# Tuning a nanobody against a plasmid stabilization system protein

The target, a plasmid stabilization system protein from Calycomorphotria hydatis: MGRVRWTSAARQDLVDTLRYLAKENEQAARNFVNRLELKESIYTHQPDMGSFFPGLTDEIRYFVVSGYVVLYVTENDGIAIIRLVHGSRDIASLLS

The starting binder, a nanobody (VHH): QVQLQESGGGLVQAGDSLRLSCTTSGSISSFGAIGWFRQAPGEEREFGASINSGGSTYYADSVKGRFTISRDNAKNTVYLQMNSLKAEDTAVYYCAASELRIRYSIRLFHYWGQGTQVTVSS

The site combines polar loops with hydrophobic side chains. The nanobody's CDR3 loop meets target Thr57, Asp58, Glu59 and Glu75 through hydrogen bonds, and lies against target Ile60, Val73, Ile82, Leu95 and Ser96. Numbering runs sequentially along each chain and follows no antibody scheme.

All structures and binding outcomes here are computed predictions, not measurements. Each variant is compared with the template, meaning the best design so far.

## 1. What does R101Q do?

R101Q is predicted to be highly advantageous and enters the template. Binder Arg101, in CDR3, makes a backbone hydrogen bond to target Glu75. Glutamine keeps it, settles against target Glu75 and Asn76, and hydrogen-bonds to the Asn76 backbone. A neutral amide seems to fit this loop better than a long, charged side chain.

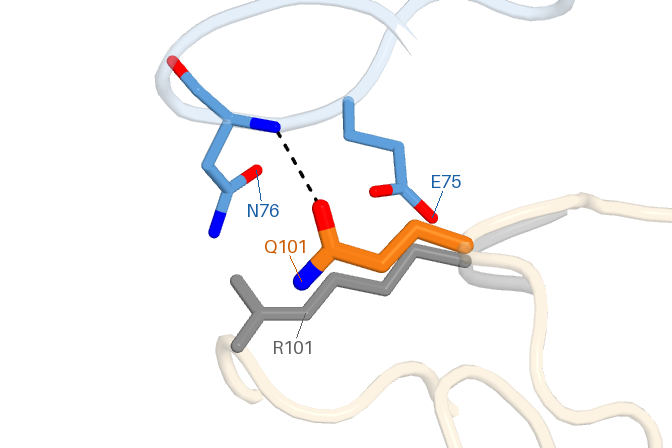
R101Q beside target Glu75 and Asn76, with the old side chain gray, the new one orange and target residues blue. Throughout, dashed lines are the polar contacts of just the one model drawn; some don't hold up in repeat predictions, and the text doesn't count them.

## 2. How does Q101N compare?

The variant is a poorer predicted binder, so Gln101 stays. Asparagine retains the backbone bond to target Glu75 and can hydrogen-bond to Asn76, but loses the packing and the bond to that residue's backbone. Being one carbon shorter probably leaves its amide less well placed.

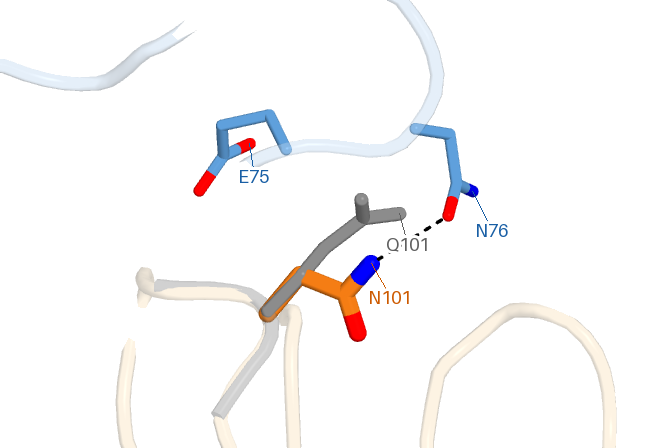
Q101N with target Glu75 and Asn76.

## 3. What comes of G54M + L100A?

This pair gives a better predicted binder and becomes the template. In CDR2, Met54 rests against target Asn76, which glycine only grazed. In CDR3, Ala100 trades leucine's packing against target Val73 and Ile82 for light contact with them and their neighbors.

Binder Asn52 gains a hydrogen bond to target Asn76, and binder Glu99 reaches target Thr7 and the Ser8 backbone. Binder Gln101 and Ile102 lose packing against target Asn76 and Glu59, respectively. The smaller alanine may let CDR3 reseat, but this variant cannot separate the two changes.

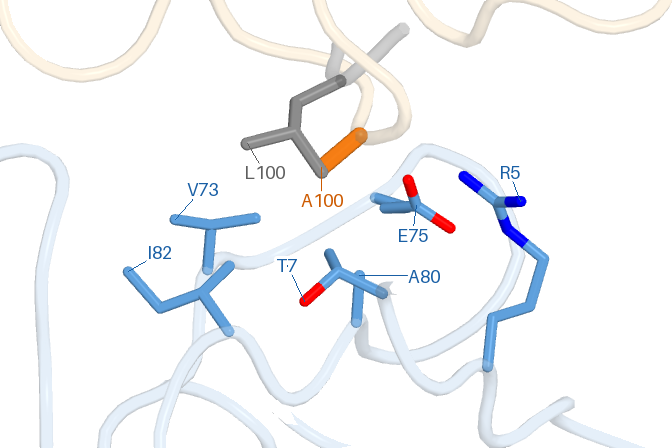
L100A among target Arg5, Thr7, Val73, Glu75, Ala80 and Ile82.

## 4. What happens with S105Y + L108Y?

The combination is predicted to be severely damaging. In the template's CDR3, Ser105 hydrogen-bonds to target Thr57 and Glu59, while Leu108 leans on target Thr57 and Ile60. The variant cannot be placed reliably, so crowding by the rings is only a guess.

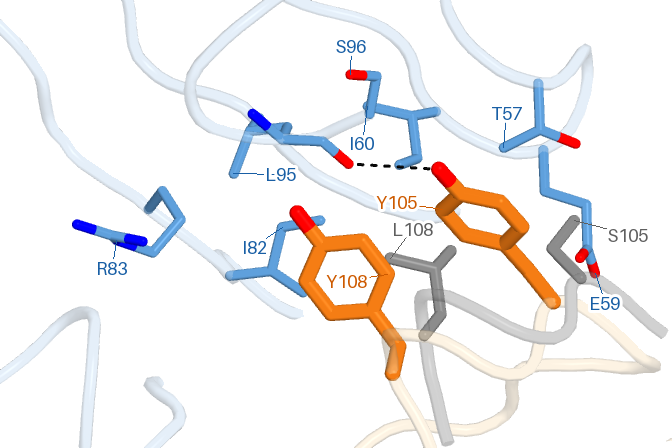
S105Y + L108Y near target Thr57, Glu59, Ile60, Ile82 and Leu95.

## 5. Does H110K make a difference?

H110K is predicted to be tolerated, with no clear gain, and is not adopted. His110 in CDR3 has no lasting target contact, and lysine merely brushes target Ala9, as suits a peripheral position.

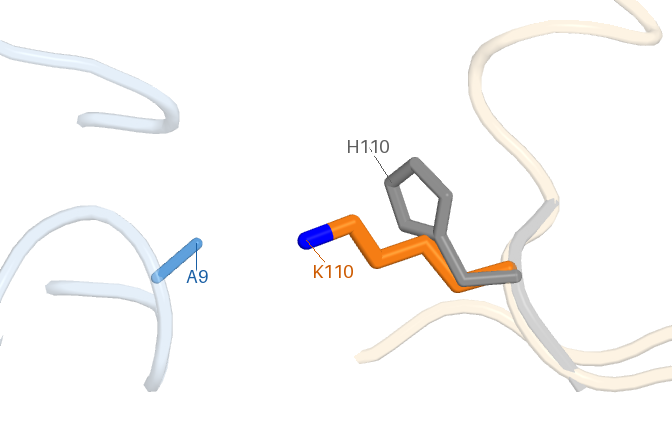
H110K beside target Ala9.

## 6. How does S56G + R107Y fare?

It is a much poorer predicted binder. CDR2 position 56 loses its faint contact with target Asn76. In CDR3, Tyr107 covers target Leu95 and Ser96, where arginine met only Ser96. Meanwhile, binder Asn52 loses its bond to target Asn76, and binder Leu108 leaves target Thr57. These losses may outweigh the added packing, though neither change is isolated.

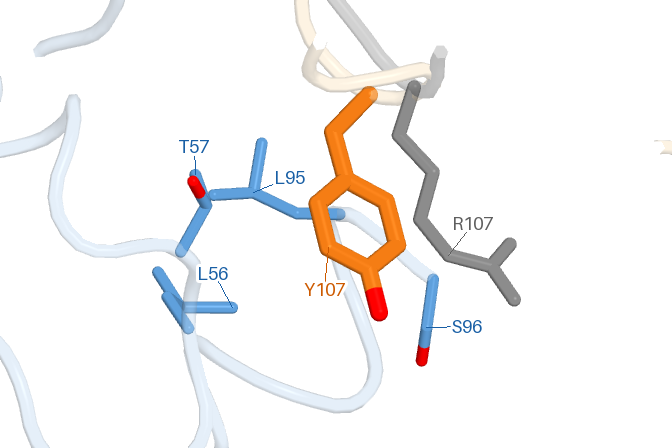
R107Y with target Leu56, Thr57, Leu95 and Ser96.

## 7. What about M54I + S105N?

Together they are predicted to be very damaging. Binder Ile54 contacts target Asn76 as methionine did. Binder Asn105 keeps serine's contacts except the side-chain hydrogen bond to target Glu59, a plausible cause of the decline. The binder also shifts elsewhere, with Gln101 and Arg107 gaining contacts while Asn52 and Leu108 lose some.

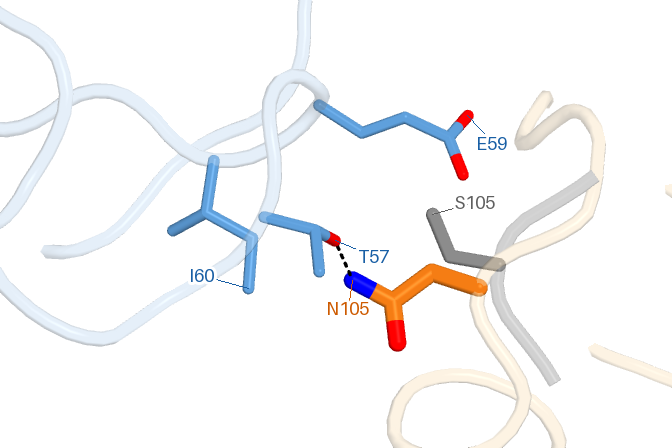
S105N beside target Thr57, Glu59 and Ile60.

## 8. What does Q101N do in the current template?

Here it makes a far poorer predicted binder. Asparagine stays against target Glu75 but again misses the Asn76 backbone. Binder Asn52 and Met54 also let go of target Asn76, and new packing against target Leu95 and Ile82 evidently does not compensate. Glutamine's reach appears to matter in both backgrounds.

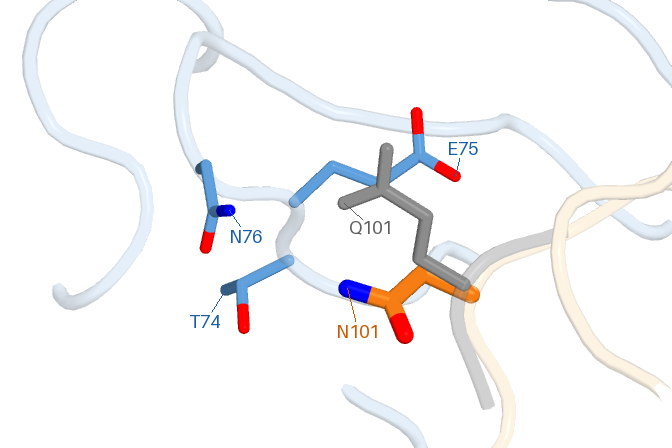
Q101N with target Thr74, Glu75 and Asn76.

## 9. What is the effect of S105A?

S105A is predicted to be strongly damaging on its own. Alanine preserves the packing against target Thr57 and the backbone bond to Glu59, but has no hydroxyl to bond with either. Binder Asn52 and Leu108 also lose their respective contacts with target Asn76 and Thr57. The serine hydroxyl probably helps hold CDR3 in position.

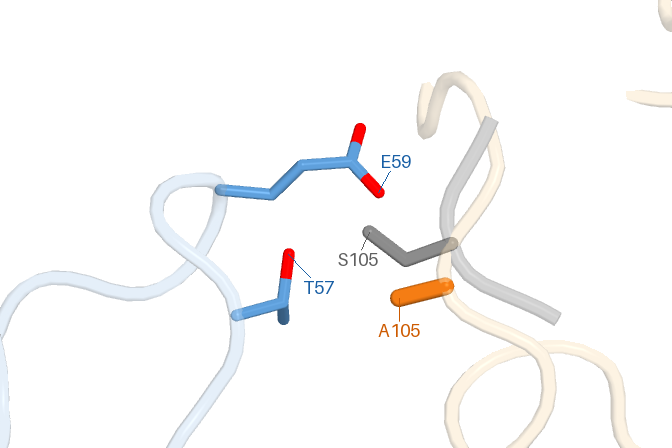
S105A beside target Thr57 and Glu59.

## 10. Where does S56Y + Y104P lead?

The result is a much poorer predicted binder. In the template, Ser56 skims target Asn76, while CDR3's Tyr104 hydrogen-bonds to target Asp58 and holds Glu59 through packing and a backbone bond. No dependable binding arrangement emerges for the variant. Proline restricts the backbone and lacks an amide hydrogen, which could upset the loop, but S56Y may contribute too.

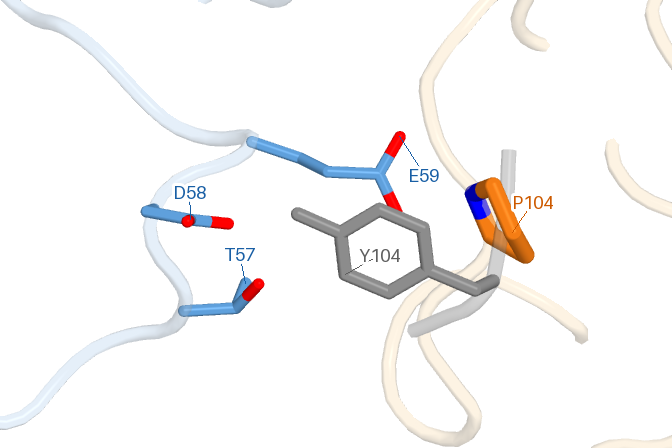
Y104P near target Thr57, Asp58 and Glu59, with the variant laid onto the template's pose.

## 11. How does M54I + Y104I perform?

This pair is predicted to be highly damaging. Binder Ile54 still meets target Asn76. Binder Ile104 keeps the backbone bond to target Glu59 but gives up tyrosine's packing there and its bond to Asp58. Among other shifts, binder Arg103 gains a salt bridge to target Asp58. Losing the ring and hydroxyl is a likely cost, although M54I is not tested alone.

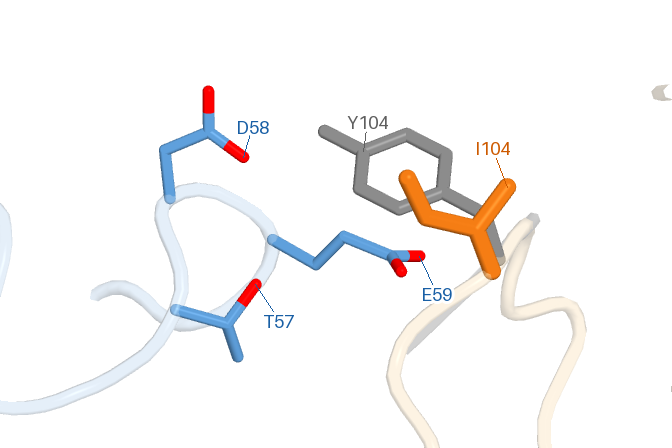
Y104I with target Thr57, Asp58 and Glu59.

## 12. What follows from Q101N + R103W?

The variant is a far poorer predicted binder. Tryptophan removes the charge that lets CDR3's Arg103 form a salt bridge with target Glu59, and asparagine shortens the side chain that reaches target Asn76. The modelled complex is too uncertain to show new contacts. Since Q101N is already costly alone, the share due to R103W is unknown.

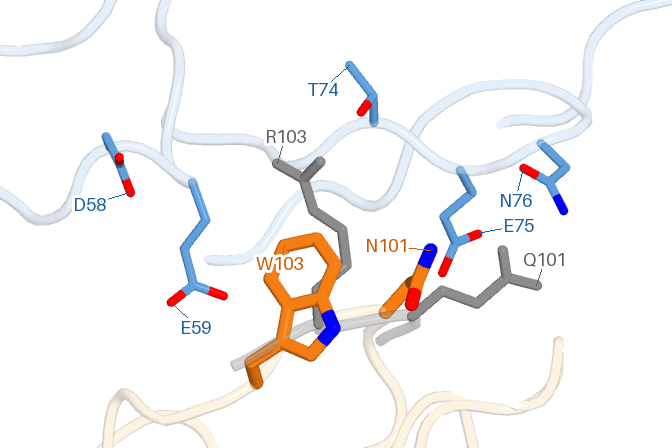
Q101N + R103W near target Asp58, Glu59, Thr74, Glu75 and Asn76.

## 13. What does S105R + L108R bring?

These changes are predicted to be severely damaging. They replace the small hydroxyl beside target Thr57 and Glu59 and the hydrophobic side chain against Ile60. With no trustworthy placement for the variant, the cause is uncertain, but arginines may be too bulky here despite the acidic residues nearby.

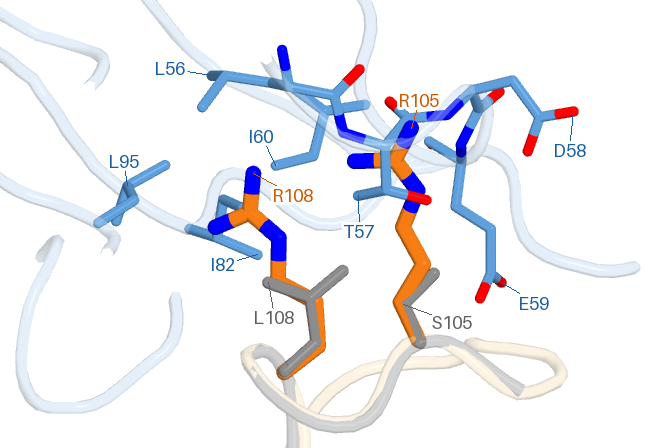
S105R + L108R near target Thr57, Asp58, Glu59 and Ile60, with the variant laid onto the template's pose.

## 14. What happens on reverting with M54G?

The reversal is predicted to be tolerated, and with no clear difference the template keeps Met54. Glycine only grazes target Asn76, where methionine packed. Binder Asn52 and Leu108 lose their contacts with target Asn76 and Thr57, while binder Arg103 gains a salt bridge to target Asp58.

This suggests that L100A supplies most of the gain in variant 3. It also warns that the recurring Asn52 and Leu108 losses need not, by themselves, explain the large declines.

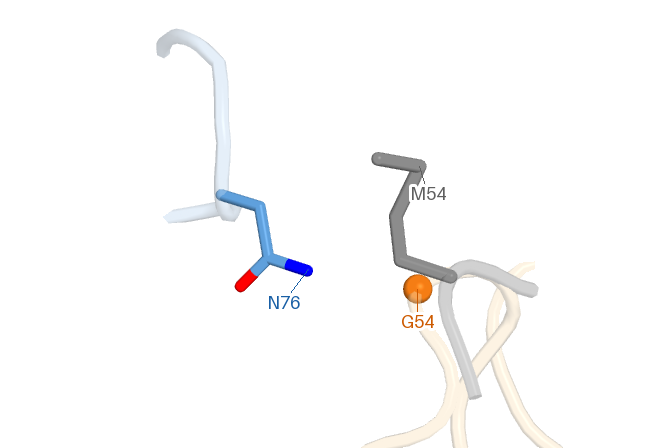
M54G beside target Asn76.

## 15. How does S56T + S105E turn out?

A much poorer predicted binder results. Binder Thr56 lacks serine's slight contact with target Asn76. Binder Glu105 retains the packing and backbone bond but loses the side-chain bonds to target Thr57 and Glu59. It also brings negative charge to an acidic loop, so repulsion may contribute, though the changes are not separated.

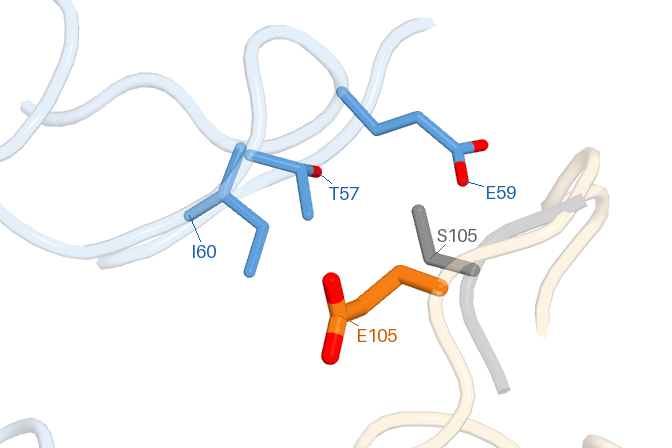
S105E with target Thr57, Glu59 and Ile60.

## 16. What about M54W + R107T?

The pair is predicted to be advantageous and becomes the template. Binder Trp54 spans target Asn76 and Asp77, where methionine reached only Asn76. Binder Thr107 gives up arginine's packing against target Ser96 and lightly touches Thr57 and Leu95. The broad indole ring may cover the target loop better, but either change could be responsible.

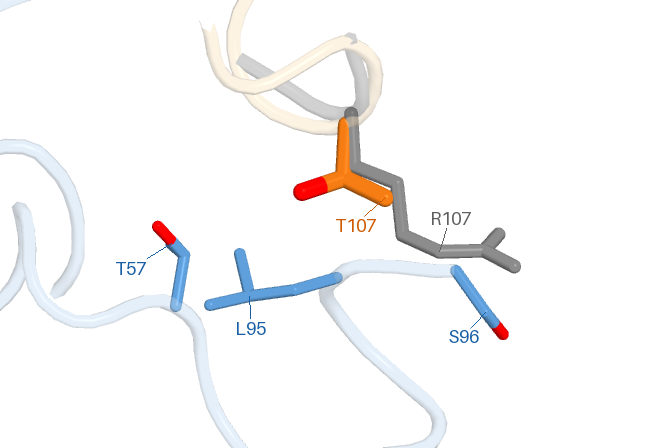
R107T near target Thr57, Leu95 and Ser96.

## 17. What does T107D do?

It gives a comparable predicted binder, so Thr107 stays. Aspartate keeps the glancing contact with target Leu95 and loses that with Thr57. Small polar side chains here seem to contribute little directly.

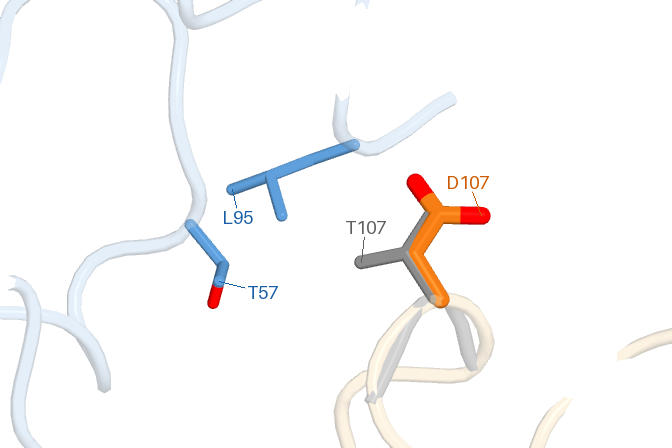
T107D beside target Thr57 and Leu95.

## 18. What comes of N52S + T107Y?

This combination is predicted to be very damaging. In CDR2, Ser52 loses asparagine's hydrogen bond to target Asn76. Binder Tyr107 lies against target Leu95 and Ser96, making more contact than threonine, while binder Leu108 leaves target Thr57. Both variants containing Tyr107 fare badly, hinting that its ring displaces the loop, but each carries another change.

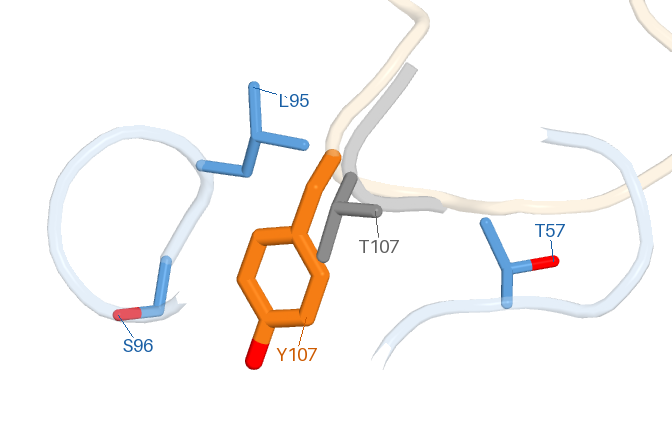
T107Y with target Thr57, Leu95 and Ser96.

## 19. How does N52G fare?

N52G makes a poorer predicted binder and is not kept. The hydrogen bond to target Asn76 disappears, and binder Trp54 loses its packing against target Asp77. Asn52 may both grip the target and help position the tryptophan.

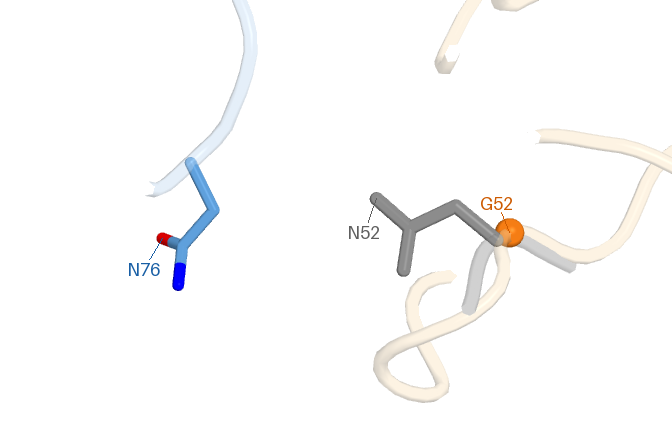
N52G beside target Asn76.

## The best design and its lessons

Variant 16 is the best overall and a far better predicted binder than the start. It carries G54W + L100A + R101Q + R107T.

Its sequence: QVQLQESGGGLVQAGDSLRLSCTTSGSISSFGAIGWFRQAPGEEREFGASINSWGSTYYADSVKGRFTISRDNAKNTVYLQMNSLKAEDTAVYYCAASEAQIRYSITLFHYWGQGTQVTVSS

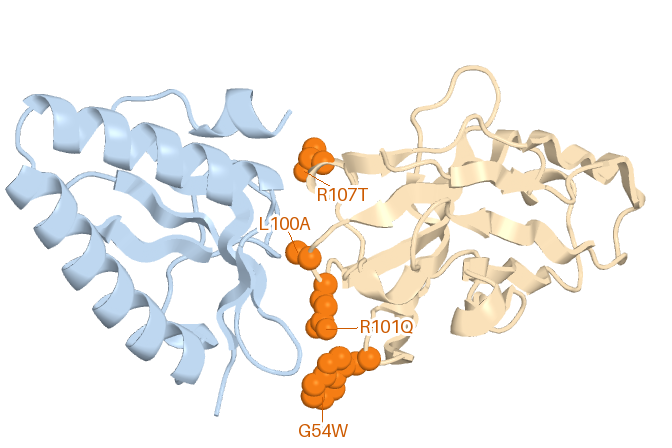
The whole final complex, with the target pale blue, the binder pale orange and side chains that differ from the start as orange spheres.

The predictions favor a binder that holds two target loops. Against target Thr57 to Ile60, the clearest preference is the small hydroxyl of binder Ser105. Around it, the favored design keeps a positive Arg103 for target Glu59, an aromatic, hydrogen-bonding Tyr104 for target Asp58 and Glu59, and a hydrophobic Leu108 for target Thr57 and Ile60. Those three are tested only in paired changes.

Against target Glu75 to Asp77, the predictions favor binder amides: Gln101, long enough to reach the Asn76 backbone, and Asn52. A small Ala100 appears helpful, flanked by binder Glu99 against target Arg5, Thr7 and Ser8 and binder Ile102 against target Val73. Binder Trp54 and Thr107 are favored as a pair, while Asp107 and Lys110 are tolerated.

They argue against replacing binder Ser105, shortening Gln101 or removing the Asn52 amide. Less certainly, they discourage replacing Tyr104, enlarging Leu108 or putting tyrosine at binder position 107, where extra local packing does not come with better predicted binding.